# Redesigning a Strand-Pairing Minibinder, One Change at a Time

The target is a DUF3219 domain-containing protein from Bacillaceae, and the chain modeled here may be only one domain of it. The binder is a minibinder of 67 residues.

Target sequence: MNTEVWLNKVPIKVFNYKEILDVDAKTLKSVTFDFEVRSEEYHTITTLLYDRTFDVNIPSRQRSFQGEIYNYSTSITNLYEKNQVGIFHLELREIK

Starting design: GRSWTVKLKAGDVVAIAHVEEEGGRYRVHLLEPYRISMRLAENEEEYREVLAAAYRRVLAEAARRAQ

Every structure and outcome below is computed, not measured: each verdict on binding is a prediction that rests on how favorable the modeled interface looks.

The starting design sits against the target mainly through its fourth strand. Backbone hydrogen bonds link binder residues Tyr34, Ile36, Met38 and Leu40 to target residues Ile76, Thr74, Tyr72 and Tyr70. Binder numbers rise as target numbers fall, the pattern of two strands pairing antiparallel. Side chains add to this: Met38 packs on the target's Ile69 and Tyr72, Leu40 on its Glu68 and Tyr70, and Arg39 both packs on and hydrogen-bonds to Tyr70.

Charged residues surround this core. Binder Glu20, on strand 2, forms a salt bridge with the target's Arg52. Arg25 and Arg27, on strand 3, both pair with its Glu68, though Arg27 also lies near Arg52, a like charge. Glu42, in the loop after strand 4, pairs with the target's Arg93 but sits close to Glu68, another like charge. This design is the first running best.

## Round 1: E20F/E42A

With the running best as the baseline, E20F/E42A is predicted to lower affinity for the target. The running best therefore stayed as it was. Glu20 had paired with the target's Arg52, and Glu42 with its Arg93. Neither phenylalanine nor alanine carries a charge, so both salt bridges must go, which probably contributed to the loss. The variant's own pose was too uncertain to show what replaced them, and the two changes cannot be separated.

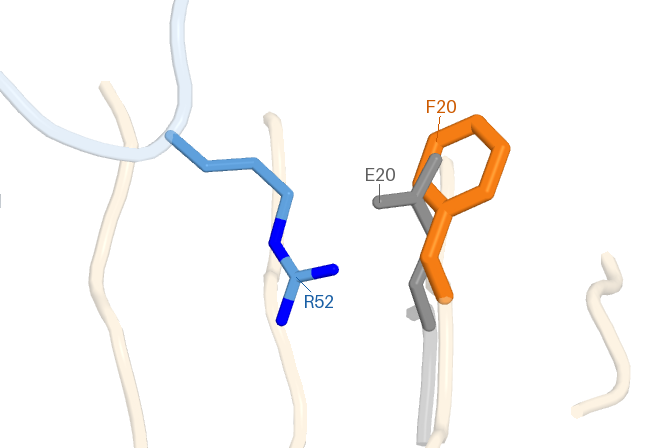
Close-up of E20F with the target's Arg52; in this and later close-ups the old side chain is gray, the new one orange and the target's residues blue. Here and below, any dashes link polar atoms that lie close in one sampled model; a bond that most other predictions lack is treated as absent in the text.

## Round 2: L40F/E46K

The L40F/E46K variant was built from the running best. Toward the target, it is predicted to be much the weaker binder, and it was set aside. Leu40, on strand 4, had packed on the target's Glu68 and Tyr70 while its backbone bonded to Tyr70. Glu46, on the first helix, had made only slight contact with Tyr70. The model gave no reliable placement for either new residue. Phenylalanine is bulkier than leucine and may fit poorly here, but this pair alone cannot show which change did the harm.

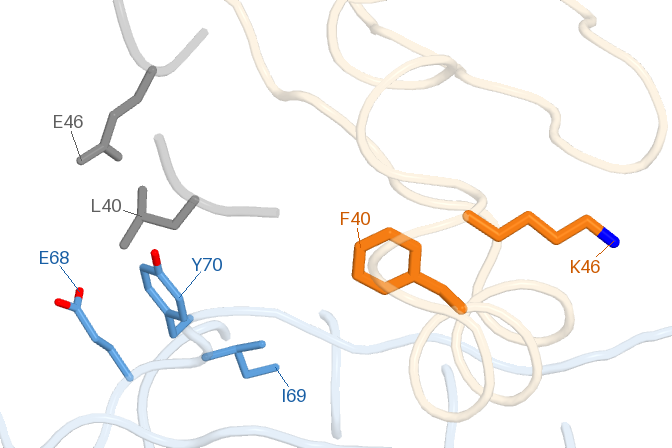
Close-up of L40F and E46K, laid onto the earlier design's pose, with the target's Glu68, Ile69 and Tyr70.

## Round 3: E20R/I36T

What E20R/I36T produces, where the target is concerned, is weaker predicted binding. The running best was unchanged. Glu20 had formed its salt bridge with the target's Arg52, and Ile36, on strand 4, had packed on Ile76 while its backbone bonded to Thr74. Arginine at position 20 would set a positive charge where a negative one had met Arg52, and threonine is smaller and more polar than isoleucine. Either could plausibly hurt, but the new pose was not dependable enough to say how much each did.

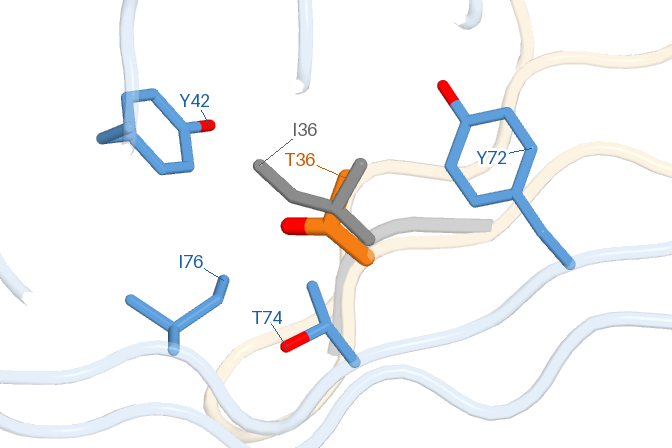
Close-up of I36T with the target's Tyr42, Tyr72, Thr74 and Ile76.

## Round 4: E20Y/R39F

It would seem that E20Y/R39F leaves predicted affinity for the target far lower, so neither change was kept. Arg39, on strand 4, had packed on the target's Tyr70 and hydrogen-bonded to it; Glu20 had held its salt bridge with Arg52. Phenylalanine can still offer a flat surface to a tyrosine, but its side chain cannot hydrogen-bond as arginine's does, and tyrosine at position 20 lacks glutamate's charge. Those losses are a likely part of the result, though the variant's contacts could not be modeled with confidence.

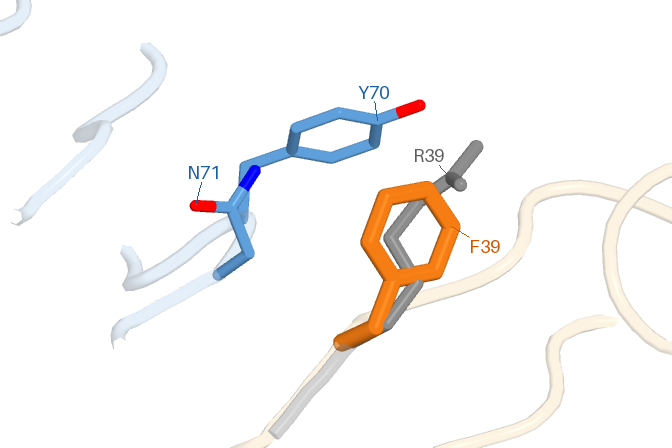
Close-up of R39F with the target's Tyr70 and Asn71.

## Round 5: E20D/Y34S

If E20D/Y34S is introduced, the predicted verdict for binding is essentially no change, and the running best stood. Tyr34 lies in the loop just before strand 4. Its backbone hydrogen bond to the target's Ile76 survived the switch to serine, as a backbone contact can when only the side chain differs. Asp20 kept the negative charge but lost steady contact with Arg52, perhaps because aspartate is shorter than glutamate. Why that loss cost so little is not clear from the contacts.

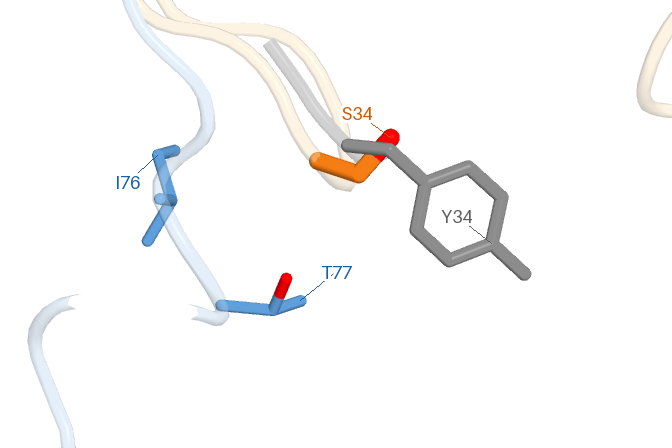
Close-up of Y34S with the target's Ile76 and Thr77.

## Round 6: I36L/M38Y

With the running best as the baseline, I36L/M38Y is predicted to raise affinity for the target. Both changes were carried forward. On strand 4, Leu36 kept the backbone bond to the target's Thr74 and now packed on Thr74 instead of Ile76. Tyr38 kept all that Met38 had: packing on Ile69 and Tyr72, and the backbone bond to Tyr72. Arg27's salt bridge with Glu68 was lost. An aromatic ring among such neighbors is a reasonable source of the gain, but the contact list barely changed, and the pair was tested only together.

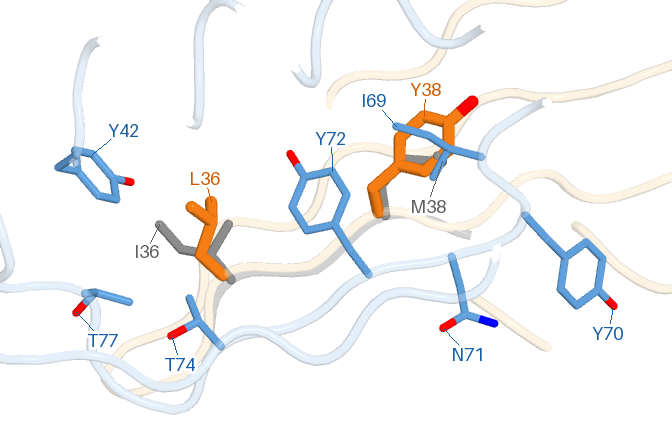
Close-up of I36L and M38Y with the target's Tyr42, Ile69, Tyr70, Asn71, Tyr72, Thr74 and Thr77.

## Round 7: E32D/Y38D

The E32D/Y38D variant was built from the running best. Toward the target, it is predicted to be far the weaker binder, and it was dropped. Glu32, on strand 3, had no steady contact with the target, whereas Tyr38 packed on Ile69 and Tyr72. Aspartate is small and charged, a poor substitute for a ring against those two residues, so position 38 is the likelier source of the damage. That remains an inference, since no trustworthy pose emerged.

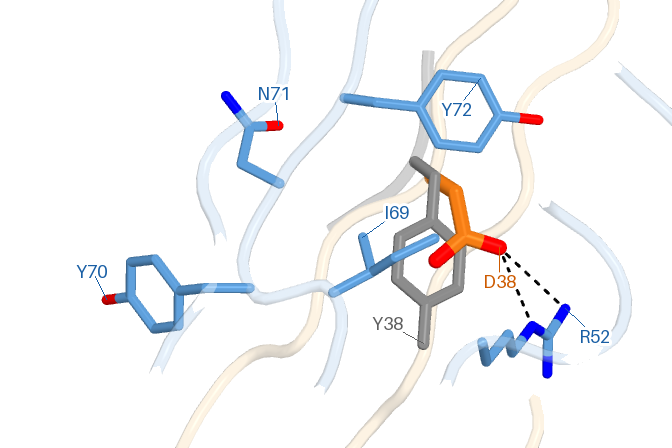
Close-up of Y38D with the target's Arg52, Ile69, Tyr70, Asn71 and Tyr72.

## Round 8: E42D

What E42D produces, where the target is concerned, is tighter predicted binding, and Asp42 joined the running best. Glu42 had paired with the target's Arg93 while lying close to the like-charged Glu68. Asp42 kept the salt bridge and no longer crowded Glu68. Relief of that repulsion may explain the gain, even though binder Arg25 now came near Arg93, a new pairing of like charges. As a single change, E42D earns this result by itself.

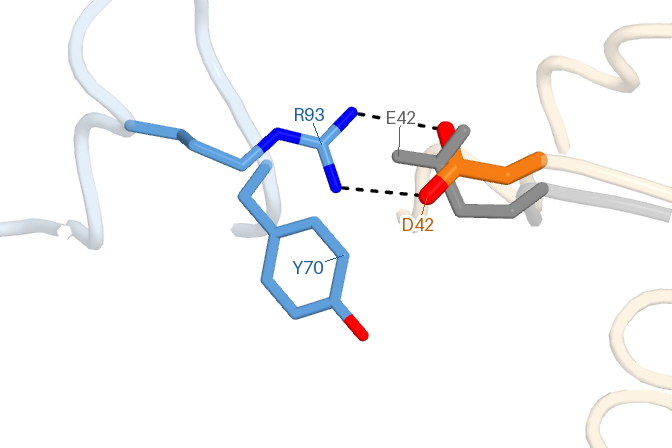
Close-up of E42D with the target's Tyr70 and Arg93.

## Round 9: R27Y/Y34D

It would seem that R27Y/Y34D leaves predicted affinity for the target higher, and both changes were carried forward. Arg27, on strand 3, had packed on the target's Arg52 despite their shared positive charge. Tyr27 still packed there, without the repulsion. In the loop, Tyr34 had only grazed Thr74, Ser75 and Ile76 in the current model; Asp34 showed a backbone hydrogen bond to Ile76. Removing the like charge is a sensible partial reason, but the two contributions were not separated.

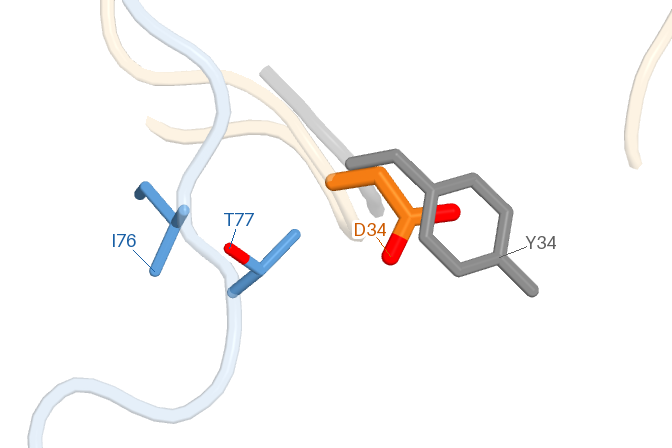
Close-up of Y34D with the target's Ile76 and Thr77.

## Round 10: S37I/L40M

If S37I/L40M is introduced, the predicted verdict for binding is severe impairment, and the running best stayed in place. Met40 reproduced Leu40's contacts: packing on the target's Glu68 and Tyr70, and the backbone bond to Tyr70. Ser37, also on strand 4, had packed on Ser73, while Ile37 only skimmed Tyr72 and Ser73. Isoleucine's bulk may suit that spot less well than small serine. Still, so modest a shift in contacts does not account for so large a drop.

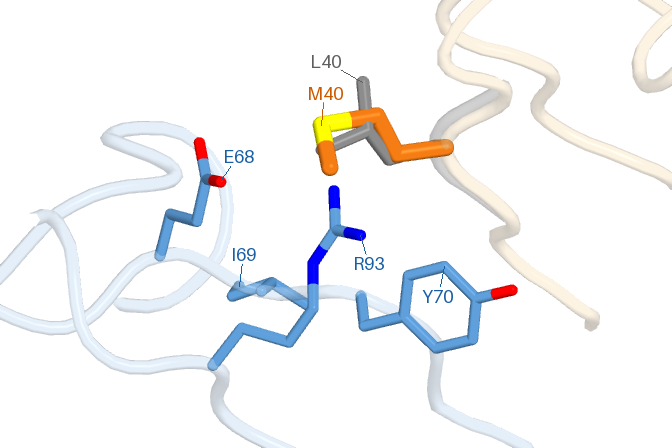
Close-up of L40M with the target's Glu68, Ile69, Tyr70 and Arg93.

## Round 11: R25V/R35S

With the running best as the baseline, R25V/R35S is predicted to lower affinity for the target, so it was not adopted. Arg25, on strand 3, had paired with the target's Glu68 while sitting near the like-charged Arg93. Uncharged Val25 made no steady contact, and Leu40 also stopped packing on Glu68. Position 35, at the start of strand 4, had light contacts before and after. The lost salt bridge is the plainest candidate for the cause, though R25V was never tried alone.

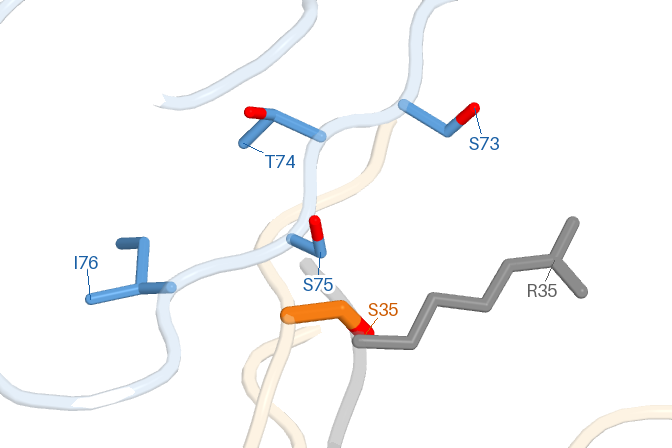
Close-up of R35S with the target's Ser73, Thr74, Ser75 and Ile76.

## Round 12: Y27A/L36G

The Y27A/L36G variant was built from the running best. Toward the target, it is predicted to be a far weaker binder, and the running best held. Tyr27 had packed on the target's Arg52; Leu36 had packed on Thr74 and Ile76, with its backbone bonded to Thr74. Alanine and glycine leave little or no side chain to cover those residues, which probably explains much of the loss. The variant's pose was unsettled, and the shares of the two changes are unknown.

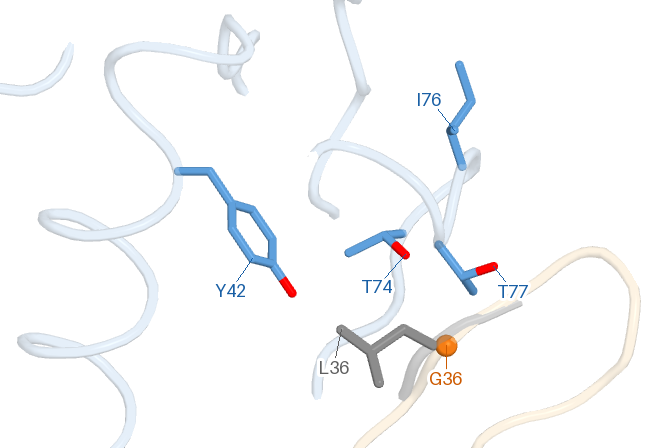
Close-up of L36G with the target's Tyr42, Thr74, Ile76 and Thr77.

## Round 13: H29W/R35V

What H29W/R35V produces, where the target is concerned, is tighter predicted binding, and both changes entered the running best. His29, on strand 3, had made only faint contact with the target's Tyr50, Arg52 and Tyr72. Trp29 packed firmly on Tyr50 and Arg52, and Tyr38 now packed on Arg52 as well. Val35 touched the target as lightly as Arg35 had. Tryptophan's large aromatic surface is the likelier contributor, but the pair was not split.

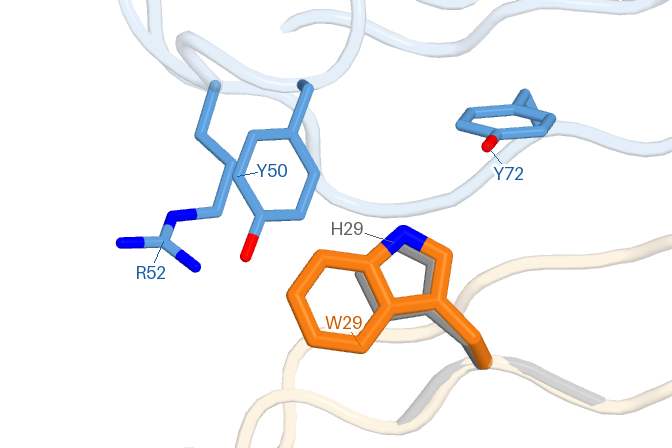
Close-up of H29W with the target's Tyr50, Arg52 and Tyr72.

## Round 14: L31R

It would seem that L31R leaves predicted affinity for the target about where it was, so the running best was not replaced. Leu31, on strand 3, made only a glancing contact with the target's Ile76, and so did Arg31. A residue that contributes this little can plausibly change from greasy to charged without much consequence.

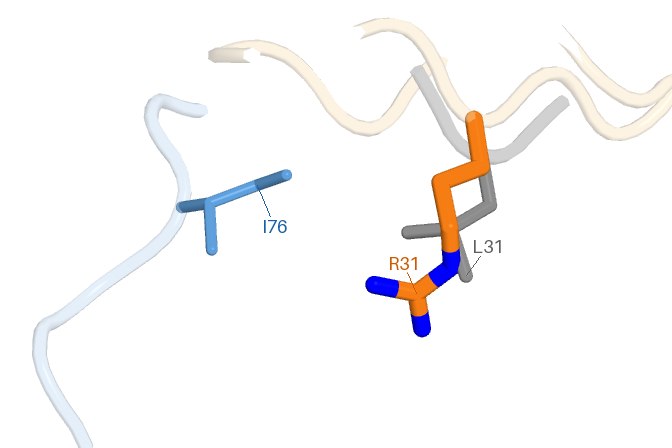
Close-up of L31R with the target's Ile76.

## Round 15: Y27D/Y38H

If Y27D/Y38H is introduced, the predicted verdict for binding is marked impairment, and both changes were rejected. Tyr27 had packed on the target's Arg52. Tyr38 had packed on Arg52, Ile69, Asn71 and Tyr72, with its backbone bonded to Tyr72. Aspartate brings a charge opposite to Arg52's, yet any attraction did not rescue the pair. Both replacements are smaller than tyrosine, so lost packing is a fair guess, but the pose was too doubtful to confirm it.

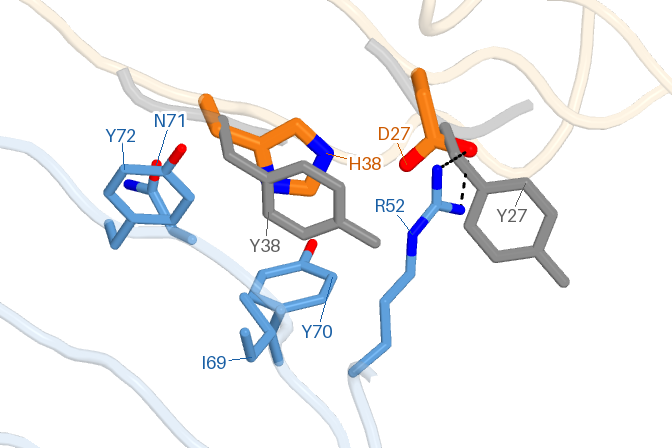
Close-up of Y38H and Y27D with the target's Arg52, Ile69, Tyr70, Asn71 and Tyr72.

## Round 16: V35R/Y38M

With the running best as the baseline, V35R/Y38M is predicted to lower affinity for the target, and the running best was retained. Both changes restore residues of the starting design. Arg35 made the same light contacts as Val35. Met38 kept its packing on the target's Ile69 and Tyr72 and its backbone bond, but lost Arg52 and Asn71. The smaller reach of methionine's contacts points to position 38, without excluding a part for Arg35.

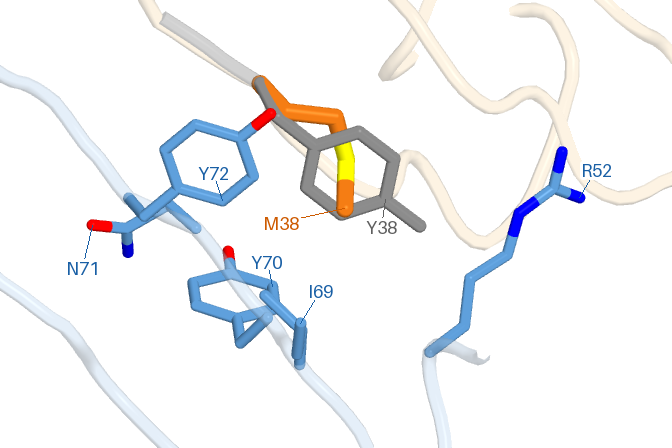
Close-up of Y38M with the target's Arg52, Ile69, Tyr70, Asn71 and Tyr72.

## Round 17: L40F

The L40F variant was built from the running best. Toward the target, it is predicted to be by far the weaker binder, and Leu40 was kept. Phe40 still packed on the target's Glu68 and Tyr70, added Ile69, and preserved the backbone bond to Tyr70. Arg25 also moved away from the like-charged Arg93, which should not hurt. The contacts therefore do not explain the drop; a poor fit for the larger ring is only a possibility.

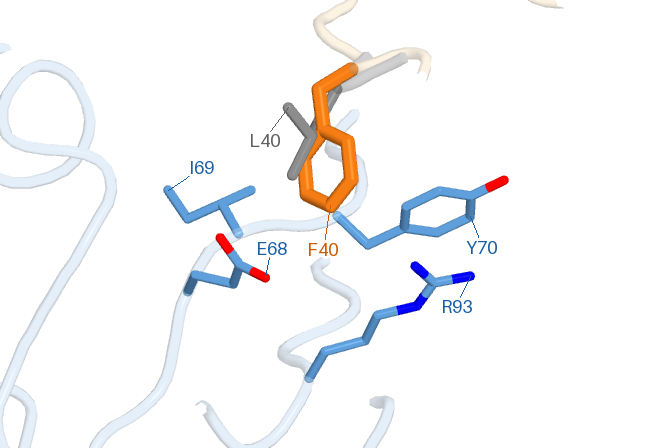
Close-up of L40F with the target's Glu68, Ile69, Tyr70 and Arg93.

## The final design

The overall best is the running best from round 13, predicted to bind far more strongly than the starting design. It carries R27Y, H29W, Y34D, R35V, I36L, M38Y and E42D.

Final design: GRSWTVKLKAGDVVAIAHVEEEGGRYYVWLLEPDVLSYRLADNEEEYREVLAAAYRRVLAEAARRAQ

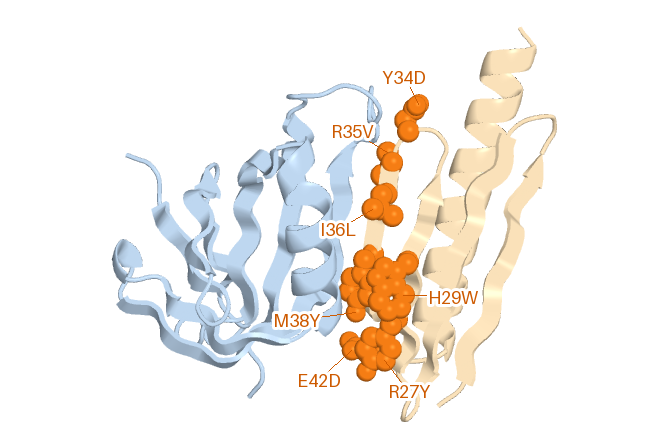
The whole final complex, with the target pale blue, the binder pale orange and the side chains that differ from the start shown as orange spheres.

## What this target wants from a binder

The predictions favor a binder whose fourth strand pairs with target residues 70 to 76, with side chains chosen position by position. Position 40 wants leucine: phenylalanine was far worse even alone, and methionine fell short alongside S37I. Position 38 favors tyrosine, which reaches the target's Arg52, Ile69, Asn71 and Tyr72; aspartate, histidine and methionine all accompanied losses. Position 36 favors leucine over threonine or glycine, and Arg39 and Ser37 are best left alone. All the evidence at positions 36 to 39 comes from paired changes.

On strand 3, aromatic residues at 27 and 29 suit the surface around the target's Tyr50 and Arg52, while alanine or aspartate at 27 appeared only in much weaker variants. Charge should complement the target: Arg25 faces Glu68, and Asp42 faces Arg93, where E42D helped by itself. Glu20 faces Arg52, and phenylalanine, arginine and tyrosine there all came with losses, although aspartate, paired with Y34S, cost almost nothing.

The edges are more forgiving. Position 31 accepted arginine, and position 34 accepted serine and aspartate, with its backbone contact intact. What the predictions advise against is shrinking the side chains that cover the target, enlarging Leu40, or placing like charges together.